# Editing a nanobody against an HxlR family regulator

The starting design is a 123-residue nanobody that rests all three CDR loops and one framework face against an HxlR family transcriptional regulator from the Terrabacteria group. Every structure and outcome here is computed, and none is measured.

Target sequence: MRKEPLCEEIAGEGCGLKKVLNIIGGKWKIMILCVIDNNEVARYGDLRRSVYGITNTMLAQSLKDLETDGLVCRTQYDEMPVRVEYTLTEKAKSLIPILLQLKKWGEENL

Starting nanobody: EVQLVESGGGVVQPGRSLRLSCAASGFTFSDSEFHWVRQAPGKGLEWIGNINQISSTYYNPSLKSLVTISRDDSTNTLYLQMNSLRAEDTAIYYCARIDYDDPSYEDYEFSSWGKGTLVTVSS

Numbering runs sequentially along each chain, without an antibody scheme.

In CDR1, D31 hydrogen-bonds to target N56 and T57. CDR2 follows the same helix, with Q53 on target N56 and I54 on target A60, Q61 and K64. In CDR3, D101, D107 and Y108 meet target R48, R49 and R43, respectively. Binder V37, L45, F110 and W113 gather around target M80.

Each mutant is made from and compared with the reference, the best design so far.

## Mutant 1

Problem: How does I54→Y + Y108→E compare with the starting design?

Solution: It is predicted to be severely damaging. Binder I54 lies along a target helix in the reference, while Y108 covers target R43, P81 and R83. The mutant cannot be placed reliably, so its contacts are unknown. Tyrosine may be too bulky at position 54, but either edit could be responsible.

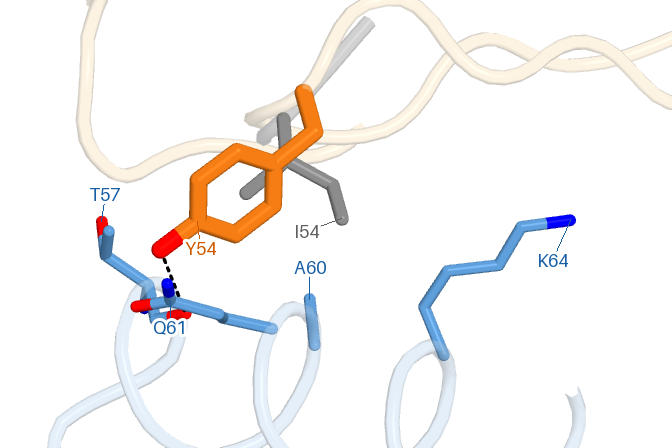
I54→Y beside target T57, A60, Q61 and K64, with the old side chain gray, the new one orange and target residues blue. In every panel, a dashed line is a polar contact in that particular model; the text goes by what most predictions agree on, which may be fewer bonds.

## Mutant 2

Problem: What follows from replacing two aspartates, D31→H + D107→Q?

Solution: The calculation disfavors the pair. In CDR1, H31 loses the hydrogen bonds to target N56 and T57. In CDR3, Q107 trades a salt bridge with target R49, and an acidic neighbor in target D46, for a hydrogen bond to target R43. Contacts with target G45, Q76 and D78 also disappear, suggesting a wider shift.

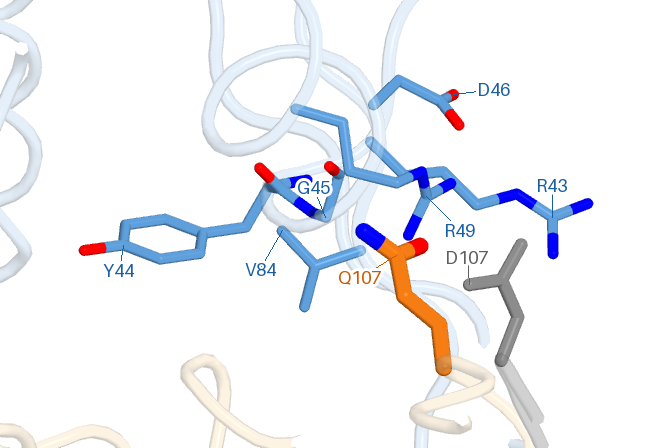
D107→Q near target R43, D46 and R49.

## Mutant 3

Problem: How does CDR3 respond to Y108→F + F110→I?

Solution: This mutant is expected to be a weaker binder. F108 keeps the ring's packing and adds target V84, but has no hydroxyl to bond with target R43. I110 only grazes target M80, whereas phenylalanine covers both M80 and P81. Either loss could contribute.

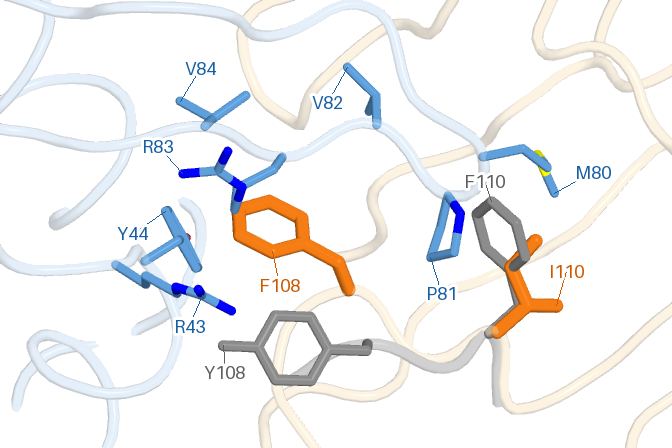
Y108→F + F110→I near target R43, M80, P81 and R83, with the old binder overlaid on the new pose.

## Mutant 4

Problem: What do two threonines, D31→T + I54→T, do to the design?

Solution: They are predicted to be strongly deleterious. Binder T31 makes neither hydrogen bond to target N56 and T57, and the smaller, more polar T54 keeps target A60 and Q61 but loses K64. Packing changes elsewhere too, with binder W47 replacing W113 on target M80. Loosening two holds on one helix plausibly explains the large drop.

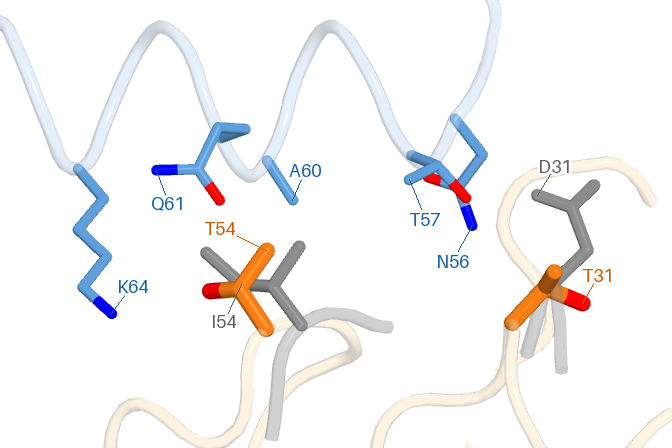
D31→T + I54→T beside target N56, T57, A60, Q61 and K64.

## Mutant 5

Problem: How does Y100→R + F110→V, both in CDR3, fare?

Solution: It underperforms in silico. R100 stays on target Y44 and gains a backbone hydrogen bond with target N56, but leaves target G45. V110 loses target M80 and P81, probably because valine is too short. Binder Q53 gains a hydrogen bond to target Y44, while binder D31 loses its own bonds.

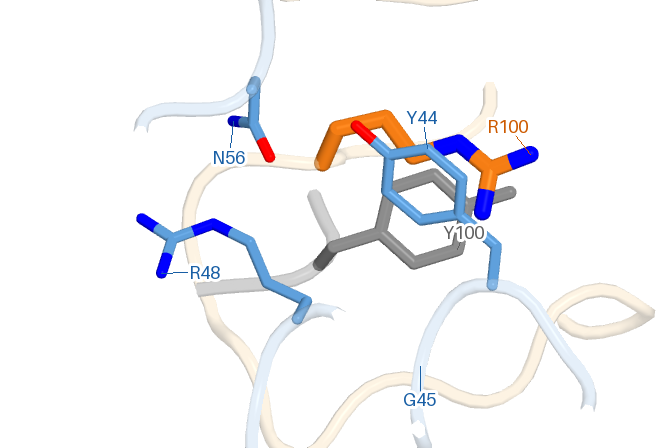
Y100→R among target Y44, G45, R48 and N56.

## Mutant 6

Problem: What is the effect of adding two aspartates, S56→D + Y108→D?

Solution: The pair is predicted to be advantageous and becomes the reference. In CDR2, D56 turns a glancing contact with target K64 into packing and a salt bridge. In CDR3, D108 gives up tyrosine's hydrogen bond and packing, merely brushing target R43, P81 and V82. Negative charge probably suits this basic surface, though the edits' separate shares are unknown.

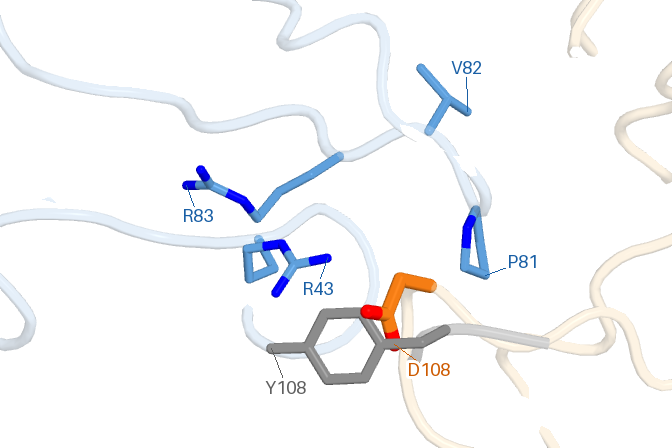
Y108→D near target R43, P81, V82 and R83.

## Mutant 7

Problem: What does E109→Q do in CDR3?

Solution: It is predicted to be neutral, and the reference stands. Neither side chain holds a steady contact with the target, which may be why removing the charge matters little.

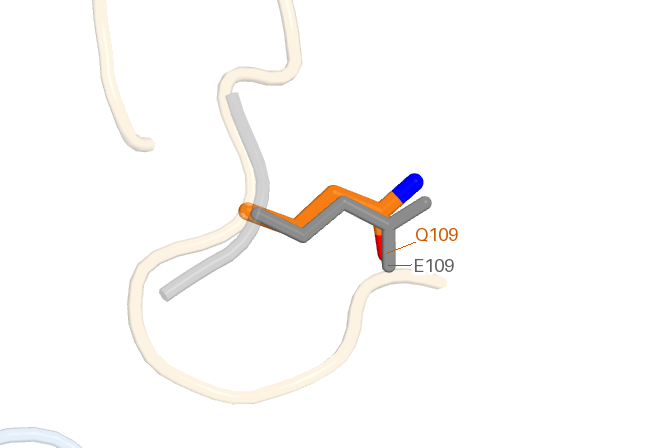
E109→Q, with no target residue close enough to draw.

## Mutant 8

Problem: How does D31→K + Q53→D compare with the reference?

Solution: Weaker binding is expected. K31 loses the CDR1 hydrogen bonds to target N56 and T57 and brings positive charge toward a basic surface. In CDR2, D53 hydrogen-bonds to target T57 but gives up glutamine's packing along the helix. The new bonds apparently do not cover the losses.

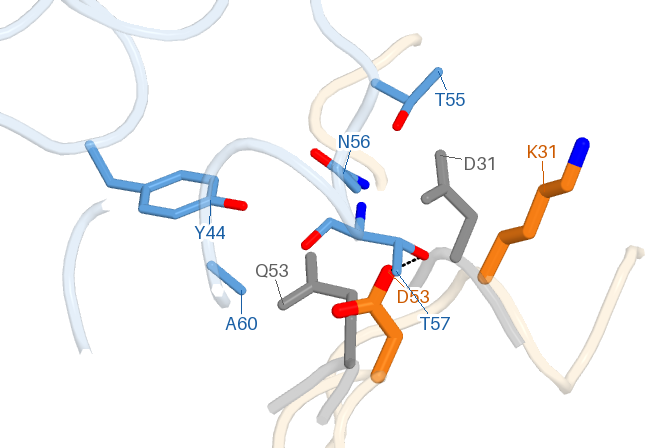
D31→K + Q53→D near target N56, T57 and A60.

## Mutant 9

Problem: What happens with N52→D + D108→Y?

Solution: The mutant is disfavored by the calculation. The restored Y108 again bonds to and lies against target R43, while D52 in CDR2 loses a faint contact with target A60. Binder D31 also loses a bond to the target N56 backbone, and binder Q53 leaves target T57. An unpaired charge at position 52 may be costly, but it is not tested alone.

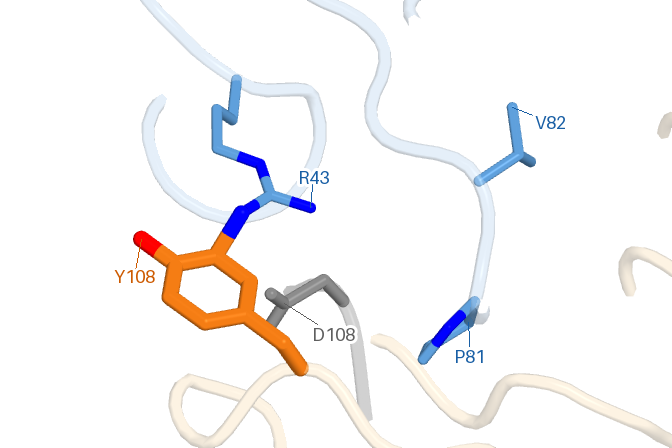
D108→Y beside target R43, P81 and V82.

## Mutant 10

Problem: How does the single CDR2 edit Q53→V fare?

Solution: It outperforms the reference in silico and replaces it. Glutamine spans target N56, T57 and A60, whereas valine rests on N56 alone. Binder I54 now reaches target T57 and binder D107 bonds to the target D46 backbone, although binder D31 loses hydrogen bonds. A compact, nonpolar side chain may let the loops settle better.

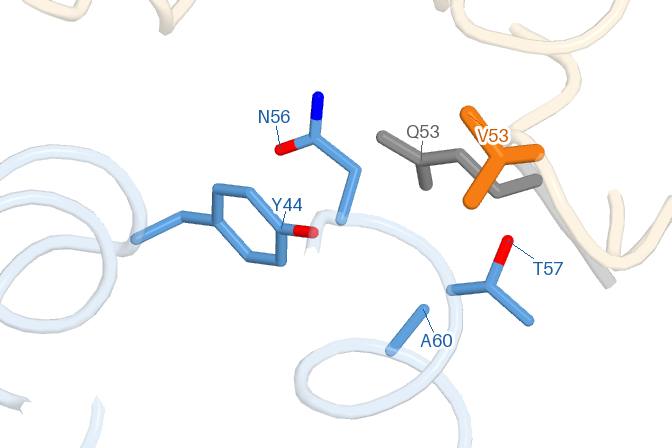
Q53→V near target Y44, N56, T57 and A60.

## Mutant 11

Problem: What comes of D56→Q + D107→Y?

Solution: The pair is predicted to be tolerated, with no gain, and is not kept. Binder Q56 stays against target K64 without the salt bridge. Binder Y107 loses aspartate's contacts with target R43, G45, D46 and R49. Relief of repulsion from target D46 might compensate, but the contacts do not fully explain the unchanged result.

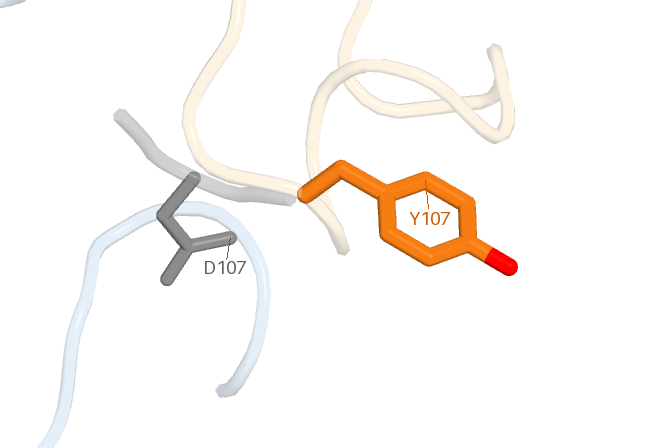
D107→Y, with the old binder overlaid on the new pose and no target residue near enough to draw.

## Mutant 12

Problem: With V53 in place, what does E109→Q do?

Solution: The calculation shows no clear preference, so E109 stays. Both side chains still lack a lasting target contact.

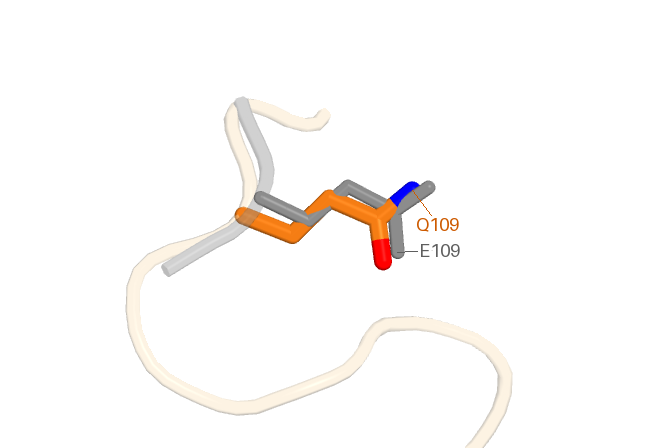
E109→Q, with no target residue within drawing distance.

## Mutant 13

Problem: How does Y58→D + D101→Y affect the design?

Solution: It is expected to be a much weaker binder. In CDR2, D58 replaces packing against target R74 with a salt bridge. In CDR3, Y101 leans on target R48 but forfeits the salt bridge to it and the hydrogen bond to target N56. Losing that link between two target helices is a likely cause, though the missing Y58 ring may also count.

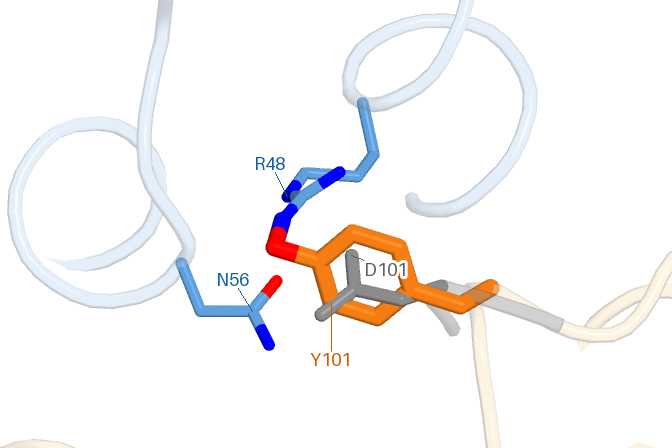
D101→Y beside target R48 and N56.

## Mutant 14

Problem: What is the outcome of H35→M + D107→Y?

Solution: The combination is predicted to be deleterious. In CDR1, M35 skims target V82 just as histidine does. Binder Y107 again loses aspartate's contacts, and binder P61 and Y100 leave target D78 and G45. Since D107→Y is tolerated in mutant 11, suspicion falls on H35→M, without proof.

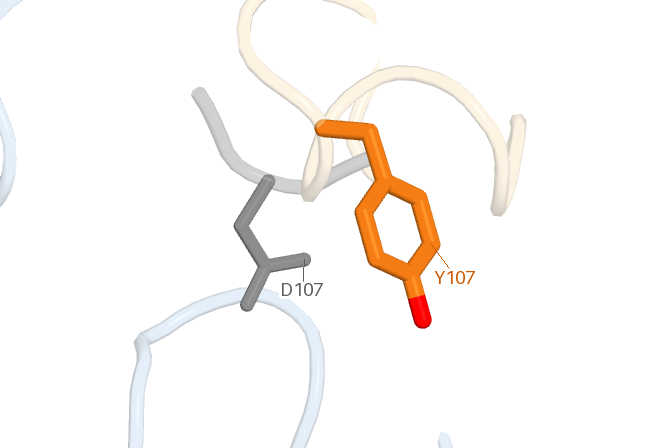
D107→Y, with the old binder superimposed on the new pose and no target residue close enough to show.

## Mutant 15

Problem: How does D108→M fare on its own?

Solution: Predicted binding is about the same, and D108 stays. Methionine lies against target R83, where aspartate only brushes nearby residues. Binder D107 meanwhile loses packing on target G45 and its bond to the target D46 backbone, so gains and losses may cancel.

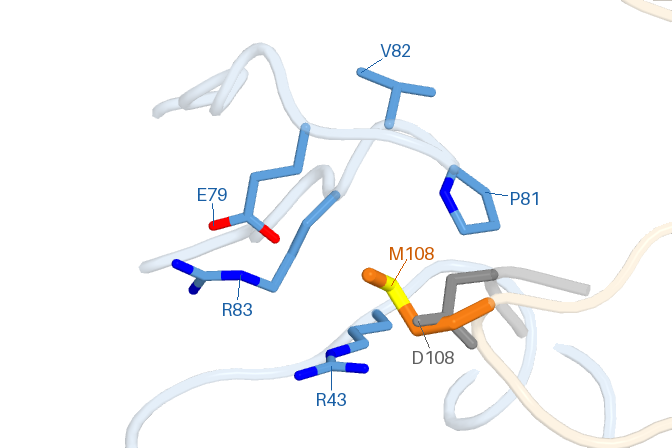
D108→M near target R43, P81, V82 and R83.

## Mutant 16

Problem: What do S32→N + S104→N, in CDR1 and CDR3, bring?

Solution: They are predicted to be beneficial, and the mutant becomes the reference. Neither position steadily contacts the target before or after. Binder Y105 takes over from D107 on target G45, while hydrogen bonds from binder D31 and D107 are lost. The contacts do not explain the gain; altered loop shape is one possibility.

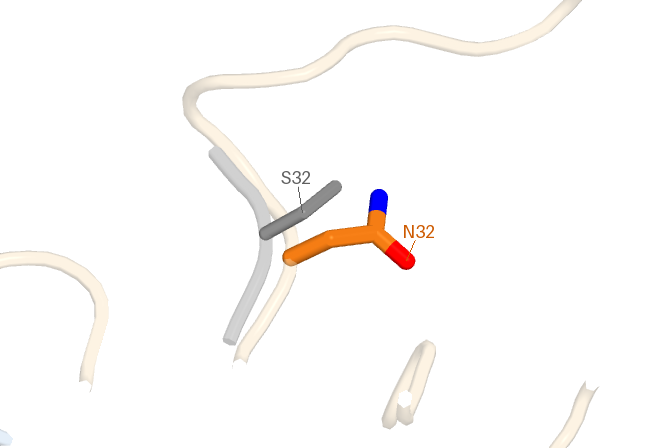
S32→N, with no target residue near enough to show.

## Mutant 17

Problem: With N32 and N104 in place, how does N52→D + D108→Y fare?

Solution: It underperforms in silico. In this reference, binder D108 forms a salt bridge with target R43, which tyrosine exchanges for a hydrogen bond and packing on target R43 and R83. Binder position 52 only grazes target A60 either way. The added contacts apparently fail to offset the lost bridge or the new charge at 52.

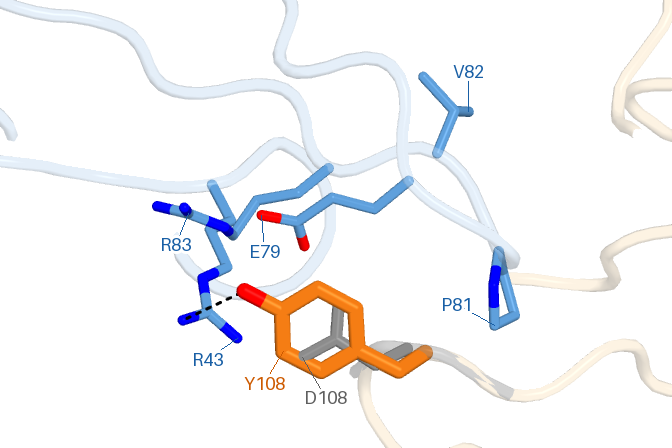
D108→Y among target R43, E79, P81, V82 and R83.

## Mutant 18

Problem: What does E109→Q do in this reference?

Solution: The edit is predicted to be neutral and is not kept. Both side chains now skim target P81, a contact probably too slight to distinguish acid from amide.

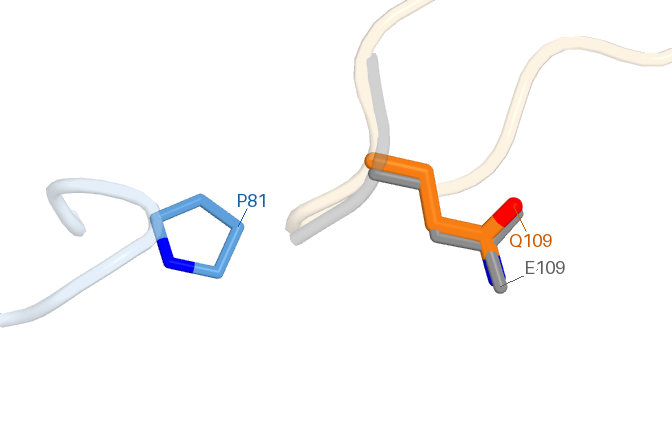
E109→Q beside target P81.

## What this target wants from a binder

The best design is mutant 16, carrying S32→N + Q53→V + S56→D + S104→N + Y108→D. It is expected to be a much stronger binder than the starting design, and its interface is modelled with confidence.

Final nanobody: EVQLVESGGGVVQPGRSLRLSCAASGFTFSDNEFHWVRQAPGKGLEWIGNINVISDTYYNPSLKSLVTISRDDSTNTLYLQMNSLRAEDTAIYYCARIDYDDPNYEDDEFSSWGKGTLVTVSS

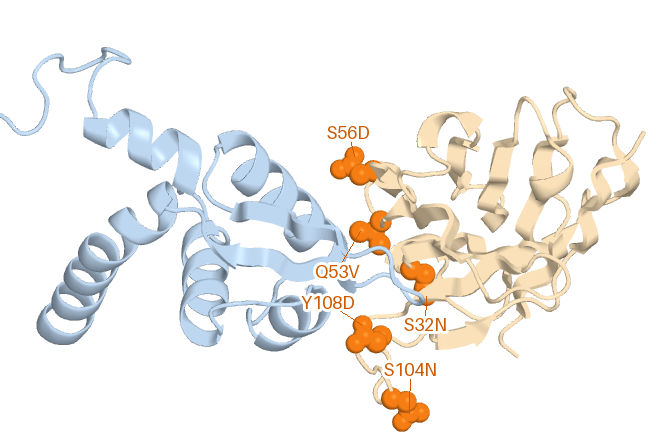
The final complex, with the target pale blue, the binder pale orange and side chains that differ from the start as orange spheres.

The predictions favor a hydrophobic cradle for target M80, built from binder V37, L45, F110 and W113, with binder W47 on target Q76 and V82. Along the target helix from N56 to K64, they favor aliphatic V53 and I54 in the binder. Aromatic binder residues cover other patches: Y58 on target R74, Y100 on target Y44 and G45, and Y105 on target G45.

Aspartates suit the basic residues, with binder D101 meeting target R48, binder D56 target K64, and binder D108 target R43. Positions 56, 107, 108 and 109 nevertheless accept some uncharged replacements. Binder N32 and N104 are favored together despite making no steady contact.

The predictions argue against shrinking F110, putting tyrosine or threonine at 54, adding an acid at 52, or replacing D31, H35, Y58, Y100 or D101 as tried here. Each warning comes from paired edits, so individual blame is uncertain, especially for D31, whose hydrogen bonds are absent from the best design.